The site on this Actinomycetes protein of the Asp23 family poses a mixed chemical problem: its largely helical surface sets nonpolar valine, alanine and leucine beside threonines, a glutamine and a charged aspartate. A binder, here an antibody Fv, has to accommodate both kinds of chemistry. Every structure and binding verdict below comes from computation, not from experiment.

Target sequence: MTAPDLPTGTDVPTQSYGGEGTAAPDGTTADVVAAAVLAVPGVTGLHGGAFGEVGTYLPGRRVSGVRLGASTQVHVTVAMGSDVLAVAGQVRDTVSTLLGGPVEVVVEDITPTTPR

Starting design: VH: EVQLVESGGGLVQPGGSLRLSCAASGFTFSNYDMNWVRQAPGKGLEWVGEILNKKDGSTTHYAESVKGRFTISRDDSKNSLYLQMNSLKTEDTAVYYCARGLRVRLSPDTTLYVLQPWGQGTTVTVSS VL: DIVMTQTPLSLSVTPGQPASISCKSSQSLENSRGIKGLNWVLQKPGQSPQRLIYEVSNRLSGVPDRFSGSGSGTDFTLKISRVEAEDVGVYYCMQAFYGVTFGQGTKLEIK

In silico complex, binder last:
Amino acid sequence: MTAPDLPTGTDVPTQSYGGEGTAAPDGTTADVVAAAVLAVPGVTGLHGGAFGEVGTYLPGRRVSGVRLGASTQVHVTVAMGSDVLAVAGQVRDTVSTLLGGPVEVVVEDITPTTPR
Amino acid sequence: EVQLVESGGGLVQPGGSLRLSCAASGFTFSNYDMNWVRQAPGKGLEWVGEILNKKDGSTTHYAESVKGRFTISRDDSKNSLYLQMNSLKTEDTAVYYCARGLRVRLSPDTTLYVLQPWGQGTTVTVSS
Amino acid sequence: DIVMTQTPLSLSVTPGQPASISCKSSQSLENSRGIKGLNWVLQKPGQSPQRLIYEVSNRLSGVPDRFSGSGSGTDFTLKISRVEAEDVGVYYCMQAFYGVTFGQGTKLEIK
Repeated sequence: MTAPDLPTGTDVPTQSYGGEGTAAPDGTTADVVAAAVLAVPGVTGLHGGAFGEVGTYLPGRRVSGVRLGASTQVHVTVAMGSDVLAVAGQVRDTVSTLLGGPVEVVVEDITPTTPR
Repeated sequence: EVQLVESGGGLVQPGGSLRLSCAASGFTFSNYDMNWVRQAPGKGLEWVGEILNKKDGSTTHYAESVKGRFTISRDDSKNSLYLQMNSLKTEDTAVYYCARGLRVRLSPDTTLYVLQPWGQGTTVTVSS
Repeated sequence: DIVMTQTPLSLSVTPGQPASISCKSSQSLENSRGIKGLNWVLQKPGQSPQRLIYEVSNRLSGVPDRFSGSGSGTDFTLKISRVEAEDVGVYYCMQAFYGVTFGQGTKLEIK
């Protein structure tokens, strides 16, 4: 894998993340979060939720599995055989380090690693 | 609950040596880069150097002002970061902070660095 | 190597008045996707440094909205719309693309 591919899509509208104060974080912040999360050992991908509802919408594209706001939600898939709680903890710590705020991590699925 | 605690500071004469330690807790130490940053009395912050996480080979990099005199090391089994300072000069007098580093590779030629959290600092005084 | 230059190096501000701090880098701090590697760090008296703003304009959680950051390329600004007594300390810009480099710092004091 070279650099993580950013999610694409425009089929789910941008939603407020319930932030206090002025503006929501810059949309490029979602790109930084996605890149950092995909680099965590044991993470196999970002997951947009059962209905594609979790993401950050940008002009002409979407960052799947990252929802920014007063708290940040990150939805991931994790490699089979990983310590799921440790991977989720590392994802939480990574995102909290970037943004400084509360982070919720949801593991949506366990995936086999290649080769299976 | 992420904590960094520096120790080992003290008074030393020019030309002497000193070893600083930074004890880490509340995170998976081996997954993070670690950094030393210093602040001379009444002066600004100066980055001293880094040691990369285990996956990236624990490679070290140094500021030019300390290259050849300072050595950064880590012991992942003890969650500890070290700074060995040799050939100390009076201009090395400072509060020394350890700081946890995170690198985010955005593209093949762009990496974003984040330093958080910082320890409380330990004071090194180099004086005759 | 990259040079980070802050102006002014010292500010003395009446409470309730605005403050503005400039930071200039010797190289662009913006990648091809528009992600910007400029942070602001605050060191309050007797404390270790703490991040205030990341990626030019994004406040960390708990940072009051009277703090705002702006800029692009090589020129960046931190503004405080109404300075309060708790805002005293030394403000550093910090570039985060070419290793880590700090500006000289700007000491903010209350008149």

Numbering runs sequentially along each chain and follows no antibody scheme. Binder residues are marked VH or VL. Each step mutates the incumbent, the best design so far.

## Step 1

Problem: VH V104, in CDR-H3, rests against target V32, A35 and A36. Does V to G at position 104 strengthen the predicted hold?

Solution: No, predicted binding gets far weaker, and no reliable pose emerges. Glycine probably empties a nonpolar contact and loosens the loop. The valine stays.

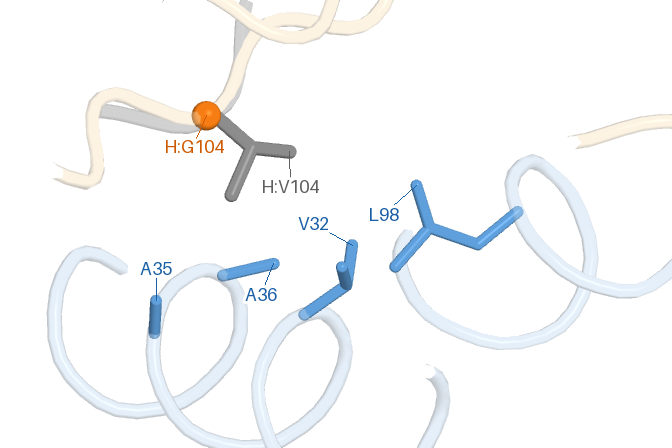
VH V to G at position 104 is shown with target V32, A35, A36 and L98 (old side chain gray, new orange, target blue). Throughout, dashed lines are the polar contacts of just the one model drawn; a bond that most other predictions lack is treated as absent in the text.

## Step 2

Problem: VL Y54, in the framework, lies against target T29 and L99. Does Y to F at position 54 hurt predicted binding?

Solution: Yes, it hurts, and the modelled pose is uncertain. Only the hydroxyl is removed, so it may support a polar interaction, although the contacts reveal none. The tyrosine stays.

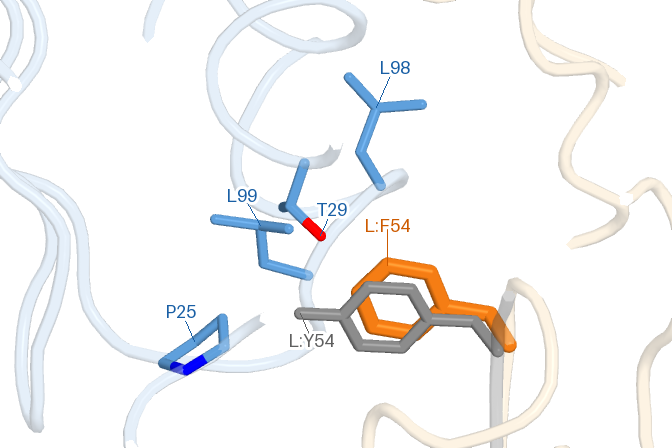
VL Y to F at position 54 appears with target P25, T29, L98 and L99.

## Step 3

Problem: VH Y32 (CDR-H1) hydrogen-bonds to target Q90 and D93. VH R100 (CDR-H3) forms a salt bridge with target D93 and a hydrogen bond with T97. With Y to F at position 32 and R to Y at position 100, is the variant predicted to bind less or more avidly?

Solution: Far less avidly in the model, with no dependable pose, so both mutations are dropped. Removing both polar partners of target D93 may be costly, but neither mutation is tested alone.

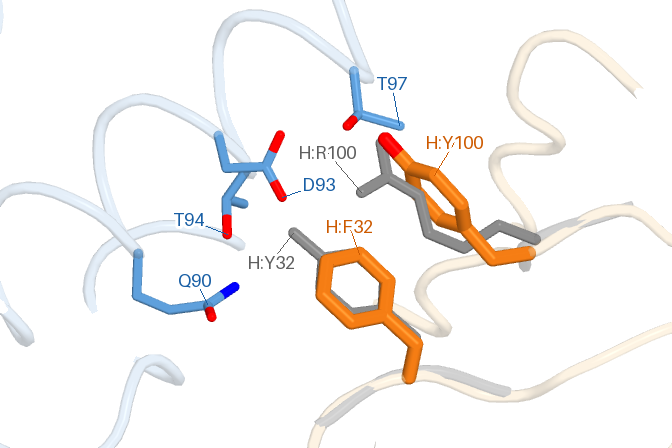
VH Y to F at position 32 and R to Y at position 100 appear with target Q90, D93, T94 and T97.

## Step 4

Problem: VL R33, in CDR-L1, grazes target T28. Determine whether predicted binding rises after R to L at position 33.

Solution: Yes, computed binding rises, and this becomes the incumbent. Leucine also only grazes target T28, while the pose shifts and VL N58 loses its hydrogen bond to the backbone of target D26. These contacts do not explain the gain.

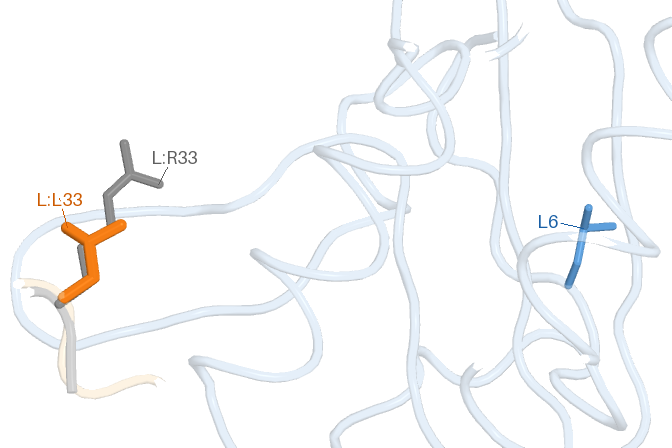
VL R to L at position 33 appears with target L6.

## Step 5

Problem: VH V114 (CDR-H3) brushes target T97 and L98, and VL L60 (CDR-L2) brushes target L99 and G100. True or false: VH V to Y at position 114 with VL L to F at position 60 weakens predicted binding.

Solution: True, it is predicted to become far weaker, without a trustworthy pose. One or both aromatic rings may crowd the interface. The incumbent stands.

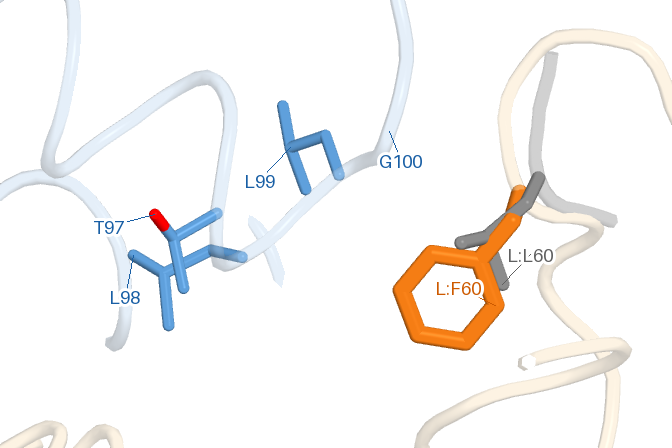
VL L to F at position 60 appears with target T97, L98, L99 and G100.

## Step 6

Problem: VL L60 lightly touches target L99 and G100. Evaluate L to V at position 60: better predicted binder, worse, or equivalent?

Solution: A worse predicted binder, so leucine stays. Valine keeps the same faint contacts, and the shifted pose brings VH V104 against target L98. The contacts leave the loss unexplained.

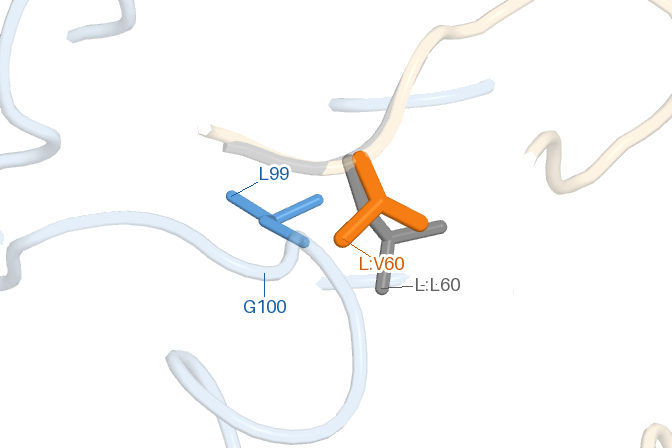
VL L to V at position 60 appears with target L99 and G100.

## Step 7

Problem: VH Y32 hydrogen-bonds to target Q90 and D93, while VL V56 (CDR-L2) has no steady target contact. Does VH Y to F at position 32 with VL V to A at position 56 strengthen the predicted hold?

Solution: Yes, it strengthens predicted binding, and both mutations carry forward. VH F32 lies against target D93 and T94, and VL A56 makes no lasting contact. The pose shifts, bringing VH K55 onto target P41 and breaking the salt bridge from VH R100 to target D93. New packing may outweigh the lost polar bonds, though neither mutation can claim sole credit.

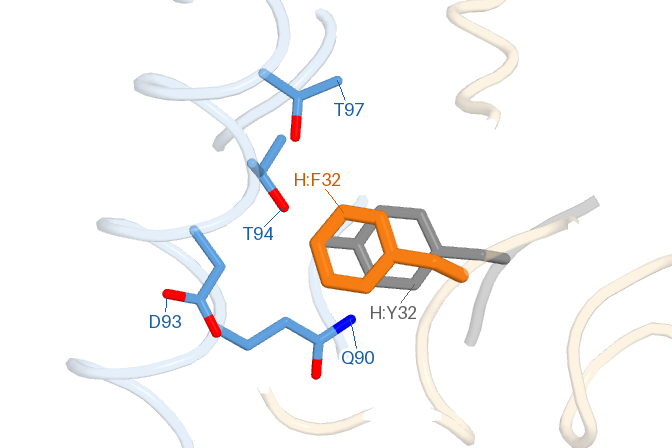
VH Y to F at position 32 appears with target Q90, D93, T94 and T97.

## Step 8

Problem: VL G34, in CDR-L1, skims target T28. Does G to R at position 34 hurt predicted binding?

Solution: No, modelled binding is essentially unchanged, and the incumbent stands. The pose shifts, but arginine likewise only skims target T28, probably leaving its charge in solvent.

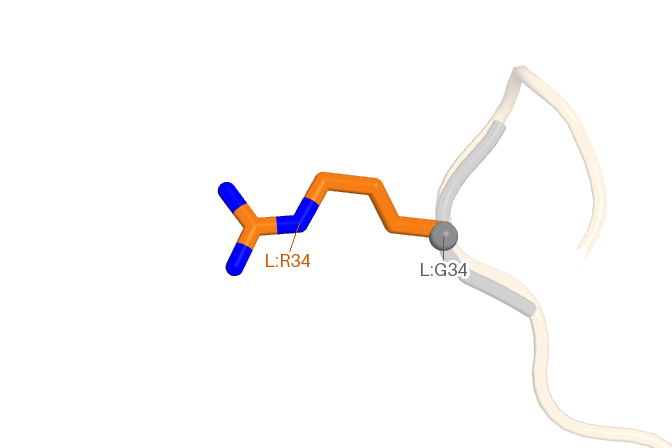
VL G to R at position 34 is shown, with no target residue near enough to draw.

## Step 9

Problem: VH F32 rests on target D93 and T94, and VL L60 now sits against target L99. With VH F to Y at position 32 and VL L to V at position 60, is the variant predicted to bind less or more avidly?

Solution: Far less avidly in the prediction, so neither is kept. VH Y32 only grazes target D93, and VL V60 meets target G100. VL S61 gains a backbone hydrogen bond with target L99, but VH K55 leaves target P41 and VH V104 leaves target A35. Lost packing in the shifted pose is the likely cost.

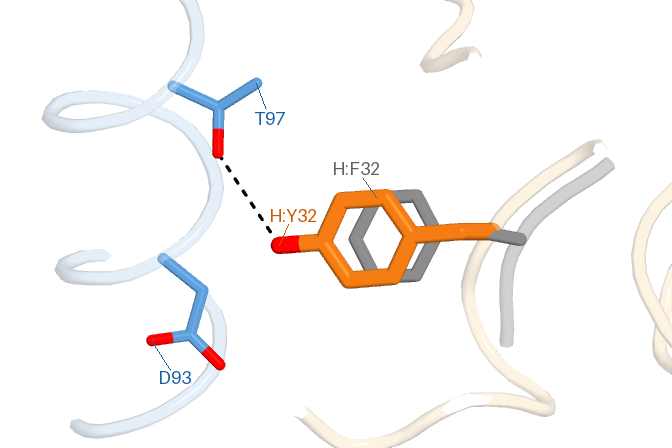
VH F to Y at position 32 appears with target D93 and T97.

## Step 10

Problem: VH F27 (CDR-H1) brushes target D93, and VH L106 (CDR-H3) presses on target V32. Determine whether predicted binding rises after F to N at position 27 with L to V at position 106.

Solution: No, computed binding falls steeply, and both are dropped. VH V106 still meets target V32, but VH N27 has no steady contact. In the shifted pose, target D93 gains a hydrogen bond from VH T28 and a salt bridge from VH R100, while VH K55 leaves target P41. The lost ring may have braced CDR-H1, though the shorter valine could also contribute.

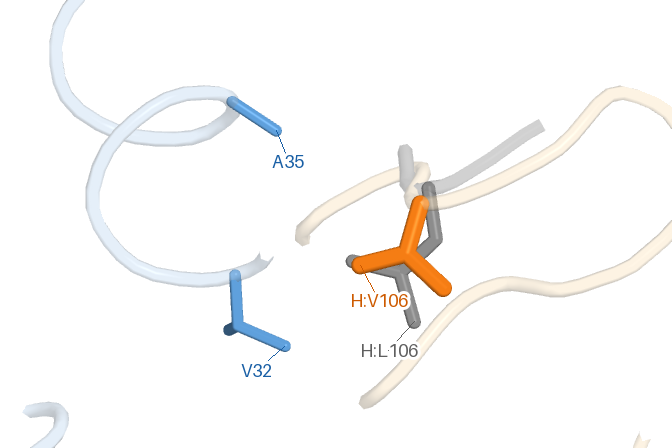
VH L to V at position 106 appears with target V32 and A35.

## Step 11

Problem: VH L52 (CDR-H2) has no steady target contact, while VL I35 (CDR-L1) rests on target V32. True or false: VH L to K at position 52 with VL I to N at position 35 weakens predicted binding.

Solution: True, it is predicted to become weaker, and the incumbent stands. VH K52 finds no lasting partner, and VL N35 only grazes target T28 and V32. The shifted pose adds contacts, including the VH R100 salt bridge, but undoes the packing of VH F32 and K55. A polar amide probably suits target V32 poorly, although the lysine may share the blame.

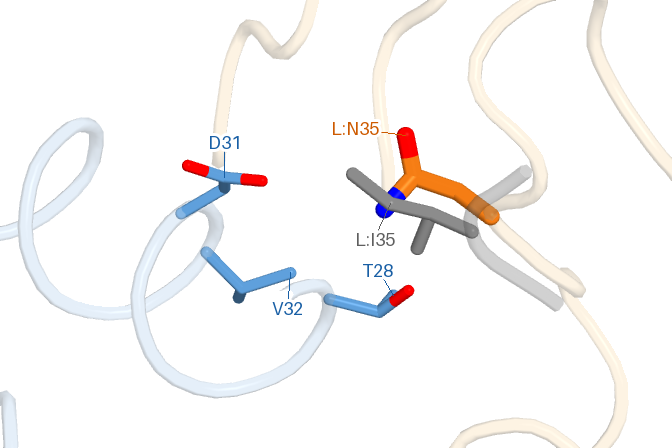
VL I to N at position 35 appears with target T28, D31 and V32.

## Step 12

Problem: VH F27 only brushes target D93. Evaluate F to P at position 27: better predicted binder, worse, or equivalent?

Solution: A far worse predicted binder, with no reliable pose, so phenylalanine stays. With so little contact to lose, the likely cause is a distorted CDR-H1, since proline removes the aromatic ring and restricts the backbone.

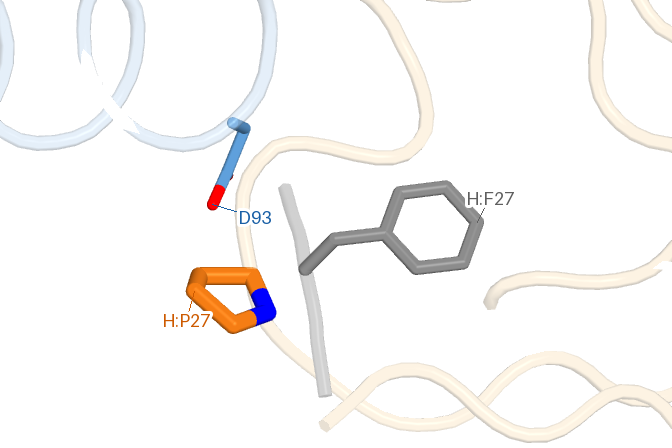
VH F to P at position 27 appears with target D93.

## Step 13

Problem: VL I35 sits against target V32. Does I to L at position 35 strengthen the predicted hold?

Solution: No, predicted binding gets far weaker, the pose is uncertain, and isoleucine stays. Leucine is similarly nonpolar but branches farther from the backbone, which suggests that shape matters here.

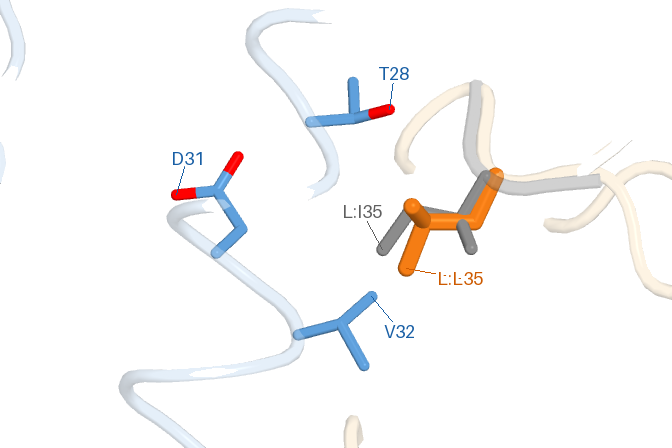
VL I to L at position 35 appears with target T28, D31 and V32.

## Step 14

Problem: VH V114 now lies against target T97 and L98, and VL I35 against target V32. Does VH V to I at position 114 with VL I to N at position 35 hurt predicted binding?

Solution: Yes, it hurts modelled binding, and neither is kept. VH I114 retains only target L98, and VL N35 skims target T28 and V32. The pose again trades the packing of VH F32 and K55 for other contacts, including the VH R100 salt bridge. The resemblance to step 11 implicates the shared asparagine without isolating it.

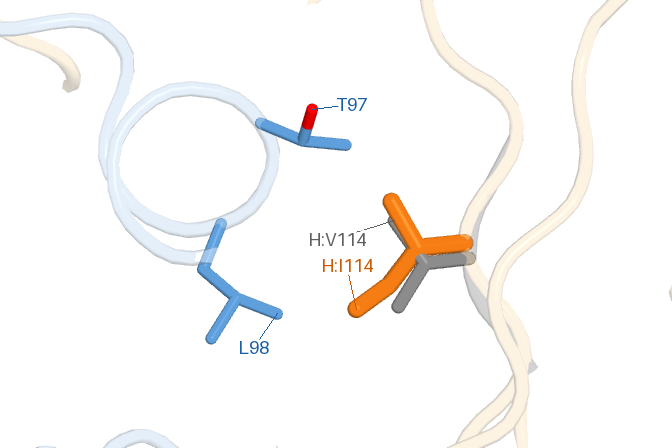
VH V to I at position 114 appears with target T97 and L98.

## Step 15

Problem: VH V104 nestles against target A35 and A36. With V to F at position 104, is the variant predicted to bind less or more avidly?

Solution: Far less avidly in the model, with no dependable pose, so valine stays. As glycine also fares badly, this spot probably needs filling but lacks room for a ring.

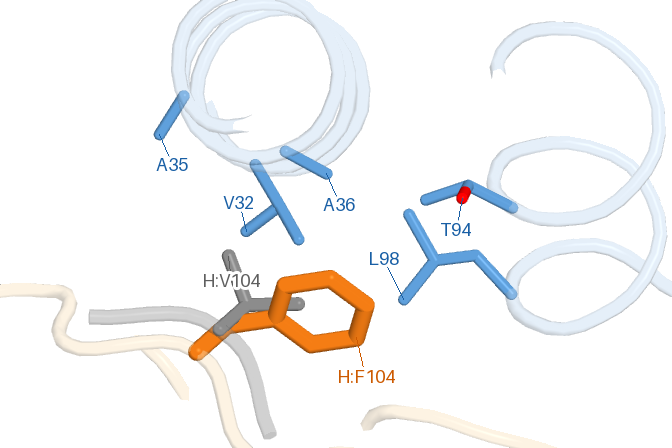
VH V to F at position 104 appears with target V32, A35, A36, T94 and L98.

## Step 16

Problem: VH P108 and Y113, both in CDR-H3, make no steady target contact. Determine whether predicted binding rises after P to E at position 108 with Y to H at position 113.

Solution: Yes, computed binding rises, and both carry forward. The pose shifts, yet neither new residue touches the target steadily, so contacts do not explain the gain. An altered loop shape is one possibility.

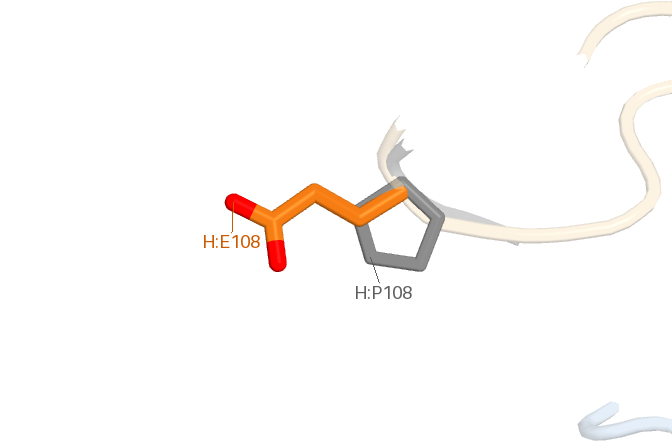
VH P to E at position 108 is shown, with no target residue near enough to draw.

## What the target wants

The step 16 design is the best overall, predicted to bind far better than the start. It carries VH F32, E108 and H113 with VL L33 and A56.

Final design: VH: EVQLVESGGGLVQPGGSLRLSCAASGFTFSNFDMNWVRQAPGKGLEWVGEILNKKDGSTTHYAESVKGRFTISRDDSKNSLYLQMNSLKTEDTAVYYCARGLRVRLSEDTTLHVLQPWGQGTTVTVSS VL: DIVMTQTPLSLSVTPGQPASISCKSSQSLENSLGIKGLNWVLQKPGQSPQRLIYEASNRLSGVPDRFSGSGSGTDFTLKISRVEAEDVGVYYCMQAFYGVTFGQGTKLEIK

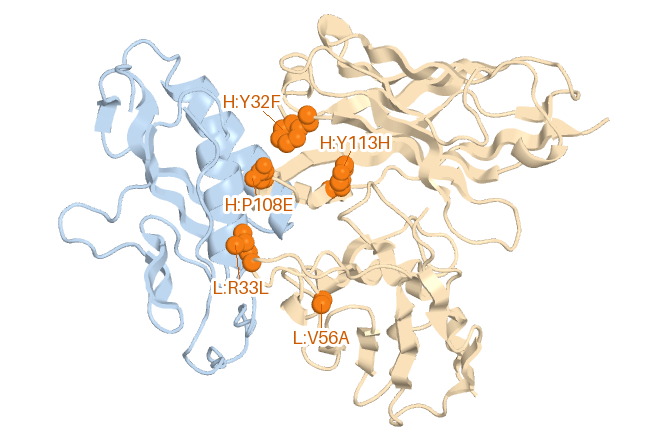
The whole final complex shows the target in pale blue, the binder in pale orange and the changed side chains as orange spheres.

The predictions favor closely fitted aliphatic side chains over the target's helices. VH V104 covers target A35 and A36, VH L106 and VL I35 meet target V32, and VH L102 and V114 cover target T97 and L98. Around them, VH F32 lies on target D93 and T94, VL Y54 on target T29 and L99, VH K55 on target P41, and VL L33 on target L6. Arginines supply hydrogen bonds, from VH R100 to target T97 and from VL R51 to the backbone of target T97 and L98.

The predictions also favor keeping VH F27, VL L60 and the hydroxyl of VL Y54. They disfavor glycine or phenylalanine at VH 104, even a change to leucine at VL 35, and poses that give up packing to regain a salt bridge with target D93.